Fitting a helical minibinder to an OB-fold protein

A binder lying across β-strands and their loops has to satisfy a patchwork of hydrophobic, polar and charged groups. Covering the hydrophobic ones releases ordered water, but each polar group covered loses its water too and needs a new partner. The target posing this problem is a nucleic acid binding OB-fold protein of the tRNA/helicase type from Aminobacterium. Nothing here is measured: all structures and effects on binding are computed.

Target sequence: MIENTVKISGRLHFIEGVQEQISRMGKYVAFSVRQDTPWEDGSIRHDFLLMRAFDSDIKEWLRDKEEGTPVRIEGKIRSSAGSGEMYVQVEKIEKITIC

The starting binder has 83 residues and meets the target with two helices: MSPRQRRYYYRLLNYYYYLQRNFNRLQNRILALKAQVADEEEQGQGQQQQEDQQRLQQLEREYRRMRRYLRRLRRYLYRLAAQ

Co-folded model of the target and the binder:
């Protein structure tokens, strides 16, 4: 019906650790995924992509993960109520191995 | 809850959501500045990186202050709703 799916990999980045925040949509953990992307000119682009996890199993999974853990995320792009700022609503997350 | 208490509760709840929006904006500013500092470090812009790192530390202090205040306000709103 409506297509809204993203797949993202990178390294976990916690702003001030794993802490719950509250919105009108419910309780969530806010964190980010850091991506360092090489560009054609040899420079590296640095991105910190904002994530929100509402699912209780995902929030619990995050509690014992370290800064910089490589992960793969599937989810949906959402806008924050009121501010309109975009984030990824995390639906799946798994630790990956970087070769 | 009396009508006067109900009006006070909803006024505070609206204020809480206003502050929450500003807190989310601050979070995004911090992430954007972190990306900028990382770019400056790679490009060898040490003076600019040092200045932006000081700005980042200032924003992080504001973030911690606001987080504490929001937590207190949330607990107070919970107590009012339970009366």

Every substitution is in the binder. Each mutant is made from and compared with the baseline, the best design so far.

Per the model, Arg64 to Glu in helix 2 probably impairs recognition severely. The arginine forms a salt bridge with Glu16 in a target loop, whereas the mutant has no reliable docked arrangement. Replacing attraction with repulsion between two carboxylates is the likely cause. Arg64 stays.

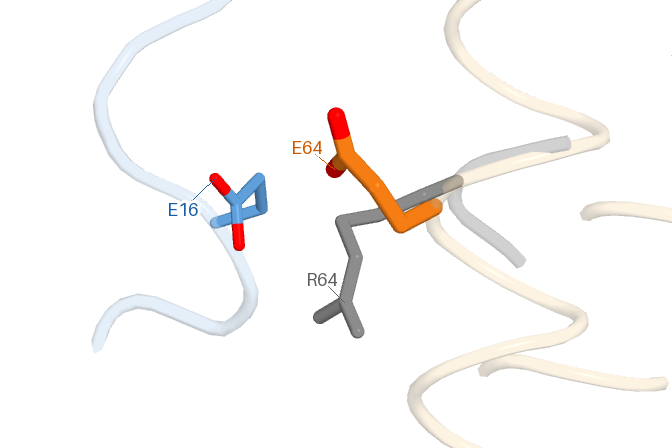
Arg64 to Glu beside target Glu16, with the old side chain gray, the new one orange and target residues blue. In every panel, a dashed line is a polar contact in that particular model; the text follows the consensus of the predictions, so the two can differ.

Glu42 to Ile in helix 1 is expected to weaken the complex greatly. The glutamate rests against target Ile44, so a hydrophobic replacement might seem suitable, yet the mutant cannot be placed with confidence. That contact does not explain the result, and Glu42 is retained.

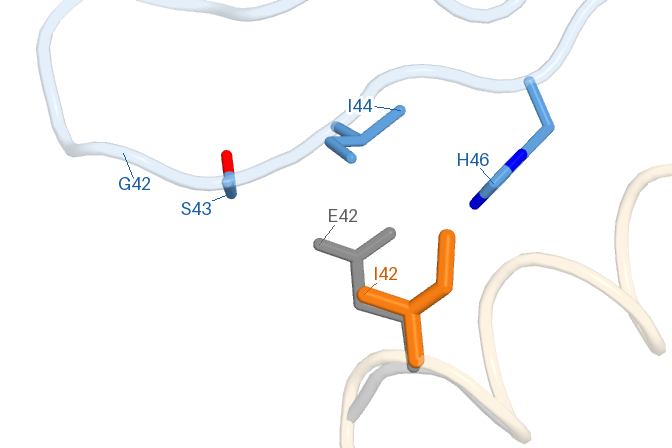
Glu42 to Ile, overlaid on the baseline pose, near target Ile44 and His46.

The Asn24 to Asp change in helix 1 helps predicted binding. Asparagine only grazes target Gln21, Tyr28, Arg52 and Ser80. Aspartate forms a salt bridge with Arg52 and hydrogen bonds to target Ser80 and Ser83, while binder Tyr63 gains a hydrogen bond to Gln21. The shape hardly changes, so the gain probably comes from placing a negative charge among a cation and hydroxyl donors. This mutant becomes the baseline.

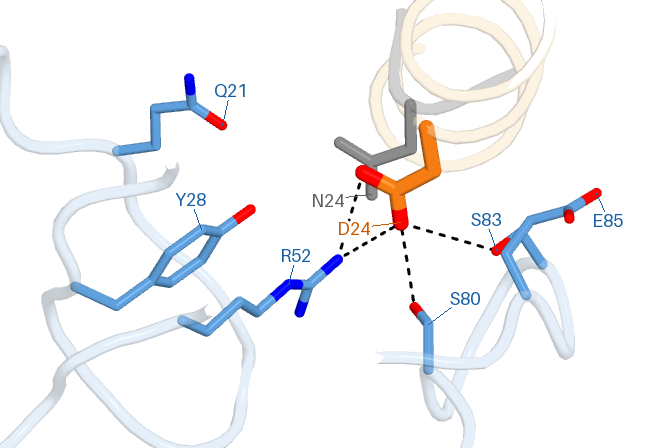
Asn24 to Asp among target Gln21, Tyr28, Arg52, Ser80 and Ser83.

When Ala35 to Asp and Glu42 to Leu in helix 1 are modeled with Tyr63 to Phe in helix 2, the complex is strongly destabilized. No dependable pose remains. Position 35 brings a charge to target Phe48, position 42 again turns hydrophobic beside target Ile44, and position 63 loses the hydroxyl that bonds to target Gln21. Any could be responsible, and none is kept.

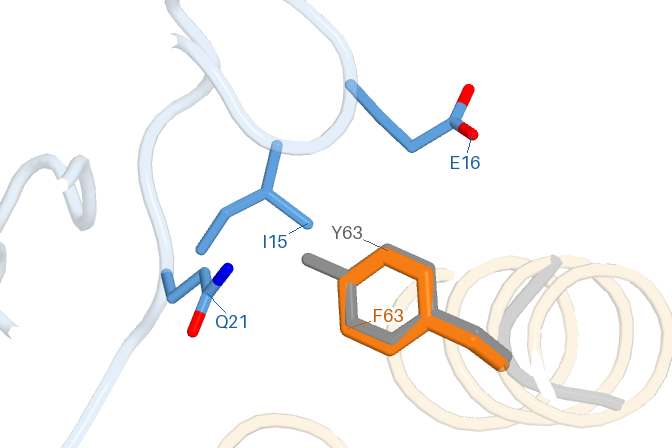
Tyr63 to Phe, overlaid on the baseline pose, near target Ile15, Glu16 and Gln21.

According to the model, Tyr17 to Glu in helix 1 probably damages recognition badly. The ring lies against target Arg24, and although glutamate offers a complementary charge, the mutant finds no convincing placement. A broad aromatic face may suit this arginine better than a carboxylate does. Tyr17 stays.

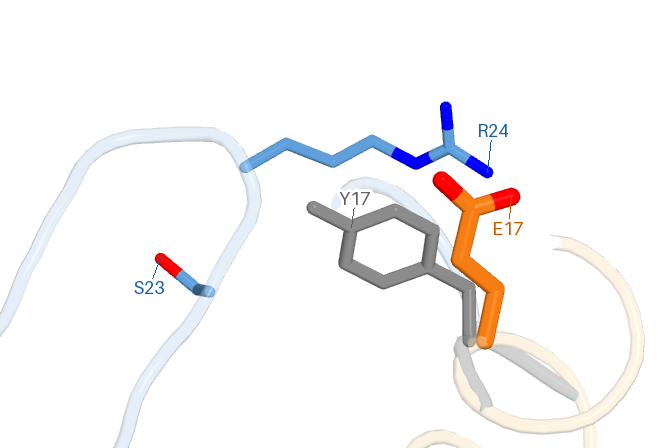
Tyr17 to Glu, overlaid on the baseline pose, beside target Ser23 and Arg24.

Arg71 to Tyr in helix 2 is expected to weaken the complex sharply. Arginine hydrogen bonds to target Gln19, and with tyrosine the docking becomes uncertain. A rigid ring may be unable to reproduce the reach of the flexible donor. The baseline stands.

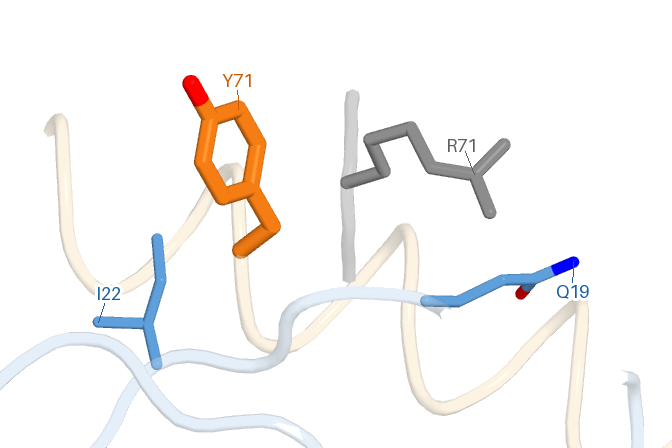
Arg71 to Tyr near target Gln19 and Ile22.

The combined change of Arg21 to Gln, Arg25 to Tyr and Asp39 to His, all in helix 1, is roughly neutral for predicted binding. Gln21 and Tyr25 of the binder add hydrogen bonds to the backbone of target Gly82 and Ser83, respectively, where the arginines only made contact. His39 largely withdraws from target His46. The effects may cancel or each be small, and the mutant is not adopted.

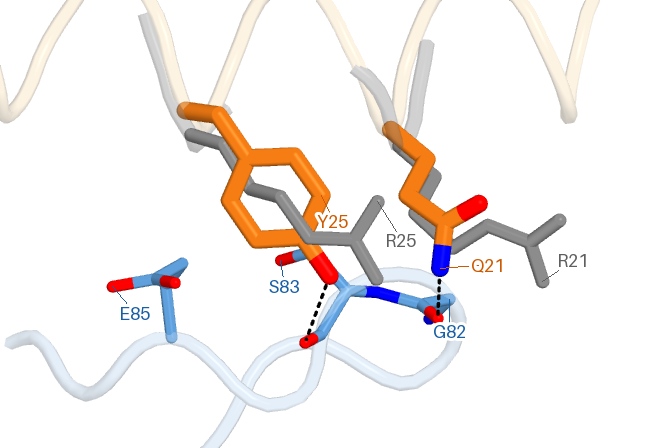
Arg21 to Gln and Arg25 to Tyr beside target Gly82, Ser83 and Glu85.

Modeling Tyr17 to Ala, Asp24 to Asn and Ala38 to Ser together in helix 1 greatly destabilizes the complex. The mutant has no trustworthy pose. It gives up the ring against target Arg24 and the charge paired with target Arg52, and adds a hydroxyl by target His46. The first two losses agree with the single mutants, though their shares cannot be separated. The baseline is unchanged.

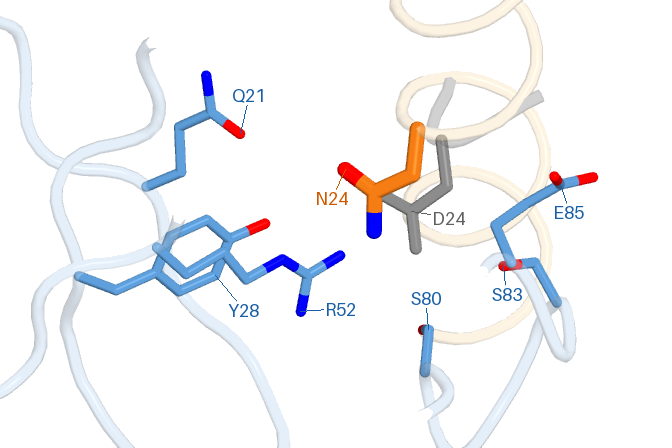
Asp24 to Asn, overlaid on the baseline pose, near target Arg52, Ser80 and Ser83.

Per the model, Tyr17 to Val, Leu31 to Tyr and Lys34 to Glu in helix 1 probably impair recognition severely. Again the placement is unreliable. The ring at 17 is gone, a larger residue faces target Ile15, Ser32, Phe48 and Leu50, and an acid replaces the lysine that hydrogen bonds to target His13. No single substitution can be blamed, and the set is discarded.

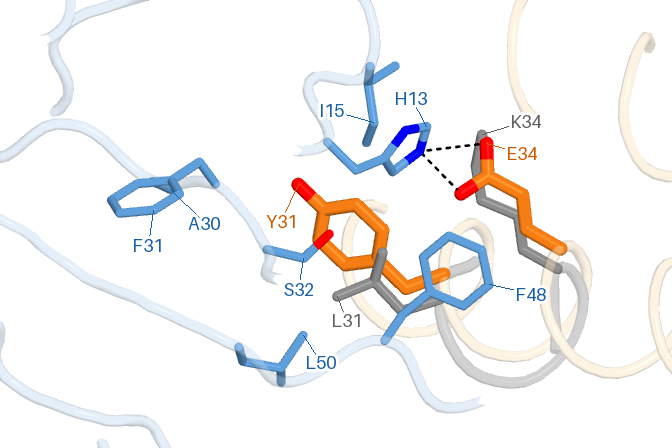
Leu31 to Tyr and Lys34 to Glu near target His13, Ile15, Ser32, Phe48 and Leu50.

Leu13 to Phe and Gln20 to Asn in helix 1, with Glu60 to Leu in helix 2, are expected to strengthen the complex greatly. Phe13 reaches target Ile22, which leucine did not steadily touch. Glutamine at 20 only brushed the target, but the shorter asparagine hydrogen bonds to target Gln21, Tyr28 and the Ile22 backbone. Leu60 makes only glancing contact.

Nearby, binder Asn14 gains a hydrogen bond to target Arg24 and binder Tyr16 engages Ile22, although binder Asp24 loses its bonds to the serines. A closer fit along this edge of the target plausibly explains the gain, but no substitution is isolated. All three enter the baseline.

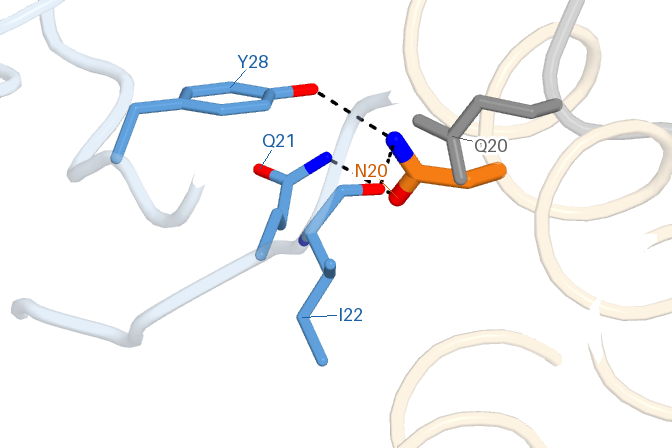
Gln20 to Asn beside target Gln21, Ile22 and Tyr28.

The change of Asp39 to Glu in helix 1, with Arg74 to Met and Tyr78 to Asp in helix 2, badly hurts predicted binding. Arg74 loses its hydrogen bond to the target Glu20 backbone and Tyr78 its bond to target Lys27, and both leave target Ile22. The binder shifts, bringing Met74 against target Arg24, while position 39 stays peripheral. Uncovering Ile22 may be the main cost. The baseline holds.

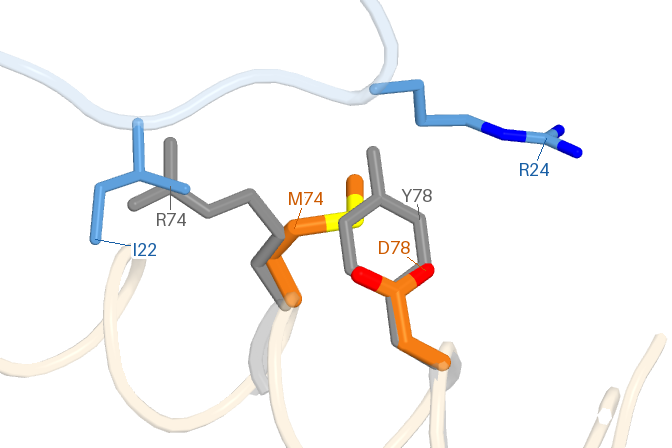
Arg74 to Met and Tyr78 to Asp near target Ile22 and Arg24, with the old binder overlaid on the new pose.

When Tyr17 to Asp and Asp24 to Leu in helix 1 are modeled with Tyr78 to Asp in helix 2, the complex is strongly destabilized. Asp17 forms a salt bridge with target Arg24 but loses the ring's contacts with target Ile22 and Ser23. Leu24 touches target Leu50 and Glu85, giving up the Arg52 salt bridge and hydrogen bonds to target Gln21 and Tyr28. Asp78 has no lasting contact. One new ion pair apparently cannot repay these losses, and the mutant is set aside.

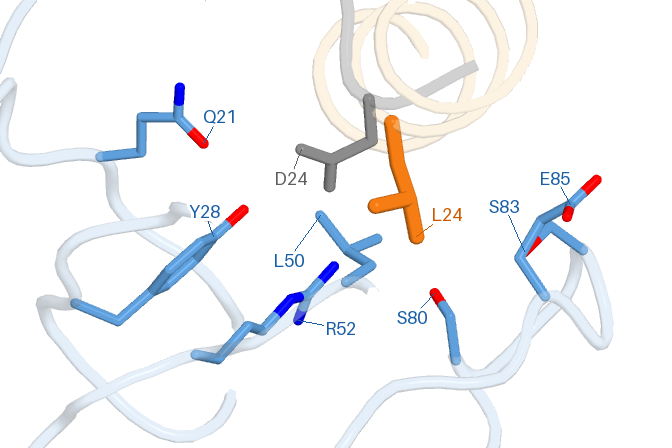
Asp24 to Leu among target Gln21, Tyr28, Leu50, Arg52 and Glu85.

In the model, Arg21 to His, Gln27 to Thr and Asn28 to Lys in helix 1 probably impair recognition greatly. His21 still touches target Gly82, but the short Thr27 loses a hydrogen bond to target Gln21 and most of its contact with target Ile15. Lys28 bonds to the target Met86 backbone instead of Glu85, forming no salt bridge. Binder Phe13 and Tyr17 also leave target Ile22, suggesting a wider loosening. None is carried forward.

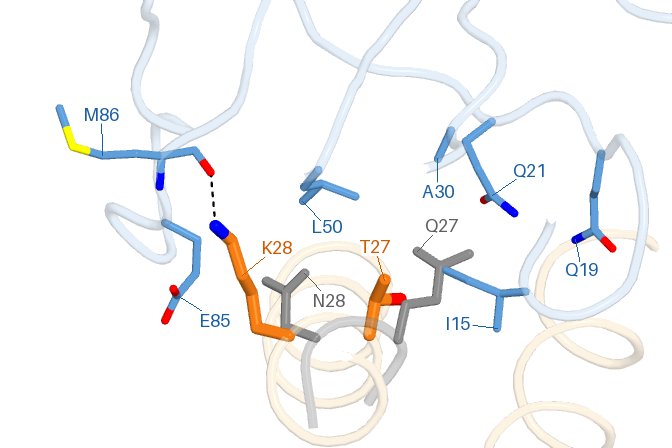
Gln27 to Thr and Asn28 to Lys near target Ile15, Gln21, Glu85 and Met86.

Arg21 to Asn, Asn28 to Ala and Leu31 to Tyr in helix 1 are expected to strengthen the complex. Asn21 removes a positive charge near target Arg24 and touches target Gly82 and Ser83, whose backbone now bonds to binder Arg25. Ala28 gives up the hydrogen bond to target Glu85. Tyr31 keeps leucine's contacts and adds target His13 and Leu50. Broader coverage and less repulsion may both contribute, and this becomes the baseline. Tyr31 also appeared in a rejected mutant, so a combination's result need not describe each member.

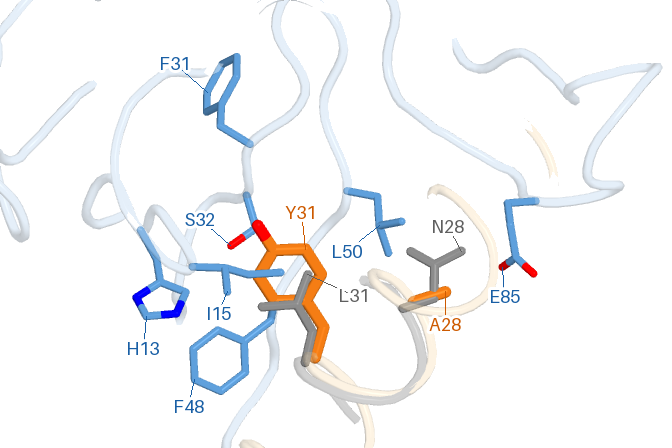
Leu31 to Tyr and Asn28 to Ala near target His13, Ile15, Phe48, Leu50 and Glu85.

The change of Phe13 to Tyr and Tyr16 to Arg in helix 1, with Arg67 to Phe in helix 2, hurts predicted binding. Tyr13 loses steady contact with target Ile22, though Arg16 maintains its own. Phe67 still touches target Gln19 but cannot supply arginine's salt bridge and backbone hydrogen bond to target Glu16. The losses at 13 and 67 could both matter, and the baseline stays.

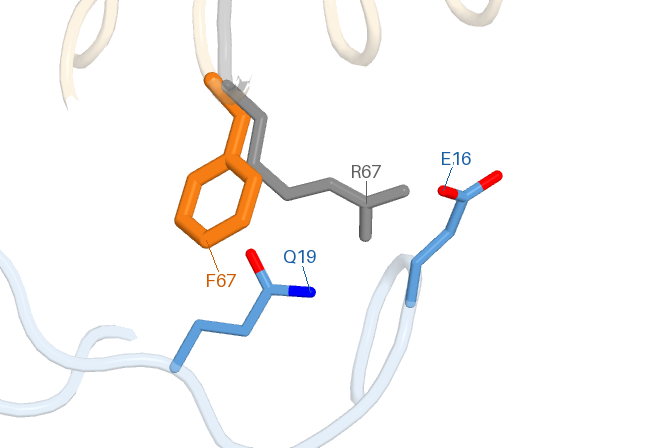
Arg67 to Phe beside target Glu16 and Gln19.

Modeled together, Asn14 to Ile and Phe23 to Ile in helix 1 and Arg67 to Ala in helix 2 destabilize the complex. Ile14 cannot hydrogen bond to target Arg24, Ile23 scarcely reaches target Gln21, and Ala67 abandons target Glu16. Binder Tyr16 and Tyr78 regain contacts with target Ile22, apparently too little to compensate. The mutant is not kept.

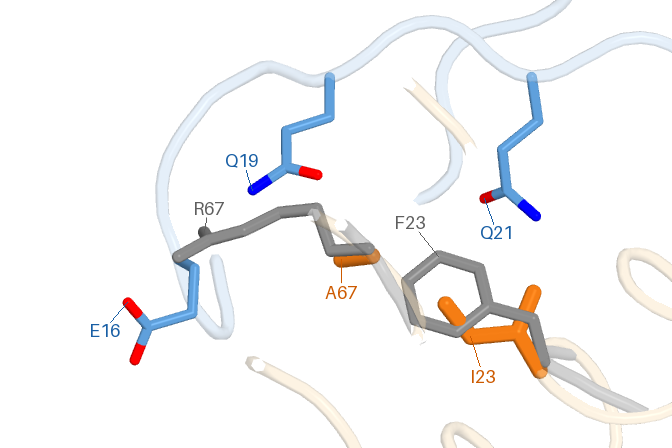
Arg67 to Ala and Phe23 to Ile near target Glu16, Gln19 and Gln21.

Per the model, Asn14 to Gly, Asp24 to Asn and Tyr31 to Lys in helix 1 probably impair recognition severely. No credible pose emerges. Glycine removes the bond to target Arg24 and may loosen the helix, asparagine cancels the charge facing target Arg52, and lysine puts a charge on a largely hydrophobic patch. Each is a plausible cause, and the baseline remains.

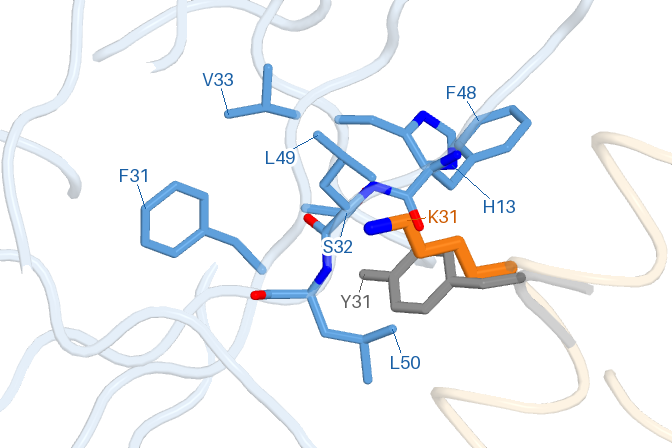
Tyr31 to Lys, overlaid on the baseline pose, near target His13, Ser32, Phe48 and Leu50.

The best design overall thus carries Phe13, Asn20, Asn21, Asp24, Ala28, Tyr31 and Leu60. Its interface is confidently modeled, and its predicted binding is far better than that of the starting design.

Final sequence: MSPRQRRYYYRLFNYYYYLNNNFDRLQARIYALKAQVADEEEQGQGQQQQEDQQRLQQLLREYRRMRRYLRRLRRYLYRLAAQ

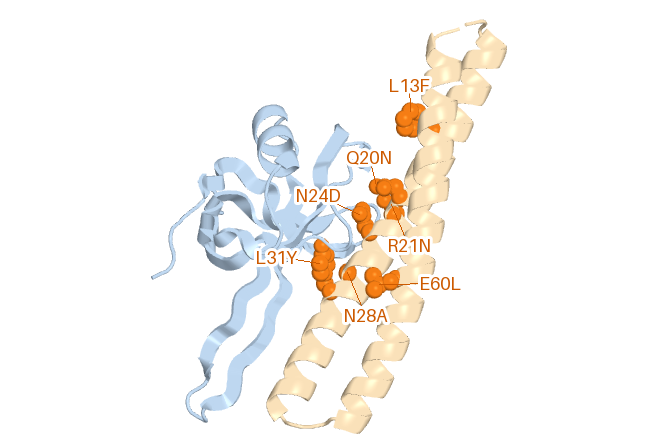
The final complex, with the target pale blue, the binder pale orange and side chains that differ from the start as orange spheres.

For this target, the predictions favor complementary charges at two places: aspartate at binder position 24 facing target Arg52, and arginine at 64, and probably 67, facing target Glu16. They favor aromatic rings at 13 and 17 along target Ile22 to Arg24, a short amide at 20 for target Gln21 and Tyr28, and leucine or tyrosine at 31 over target Ile15, Phe48 and Leu50. The support for positions 13, 20, 31 and 67 comes only from combined substitutions.

The predictions argue against an acid at 17 or 64, isoleucine at 42 and tyrosine at 71. Less directly, they also discourage neutralizing Asp24, placing charges at 31 or 35, and removing the helix 2 side chains at 74 and 78 that flank target Ile22.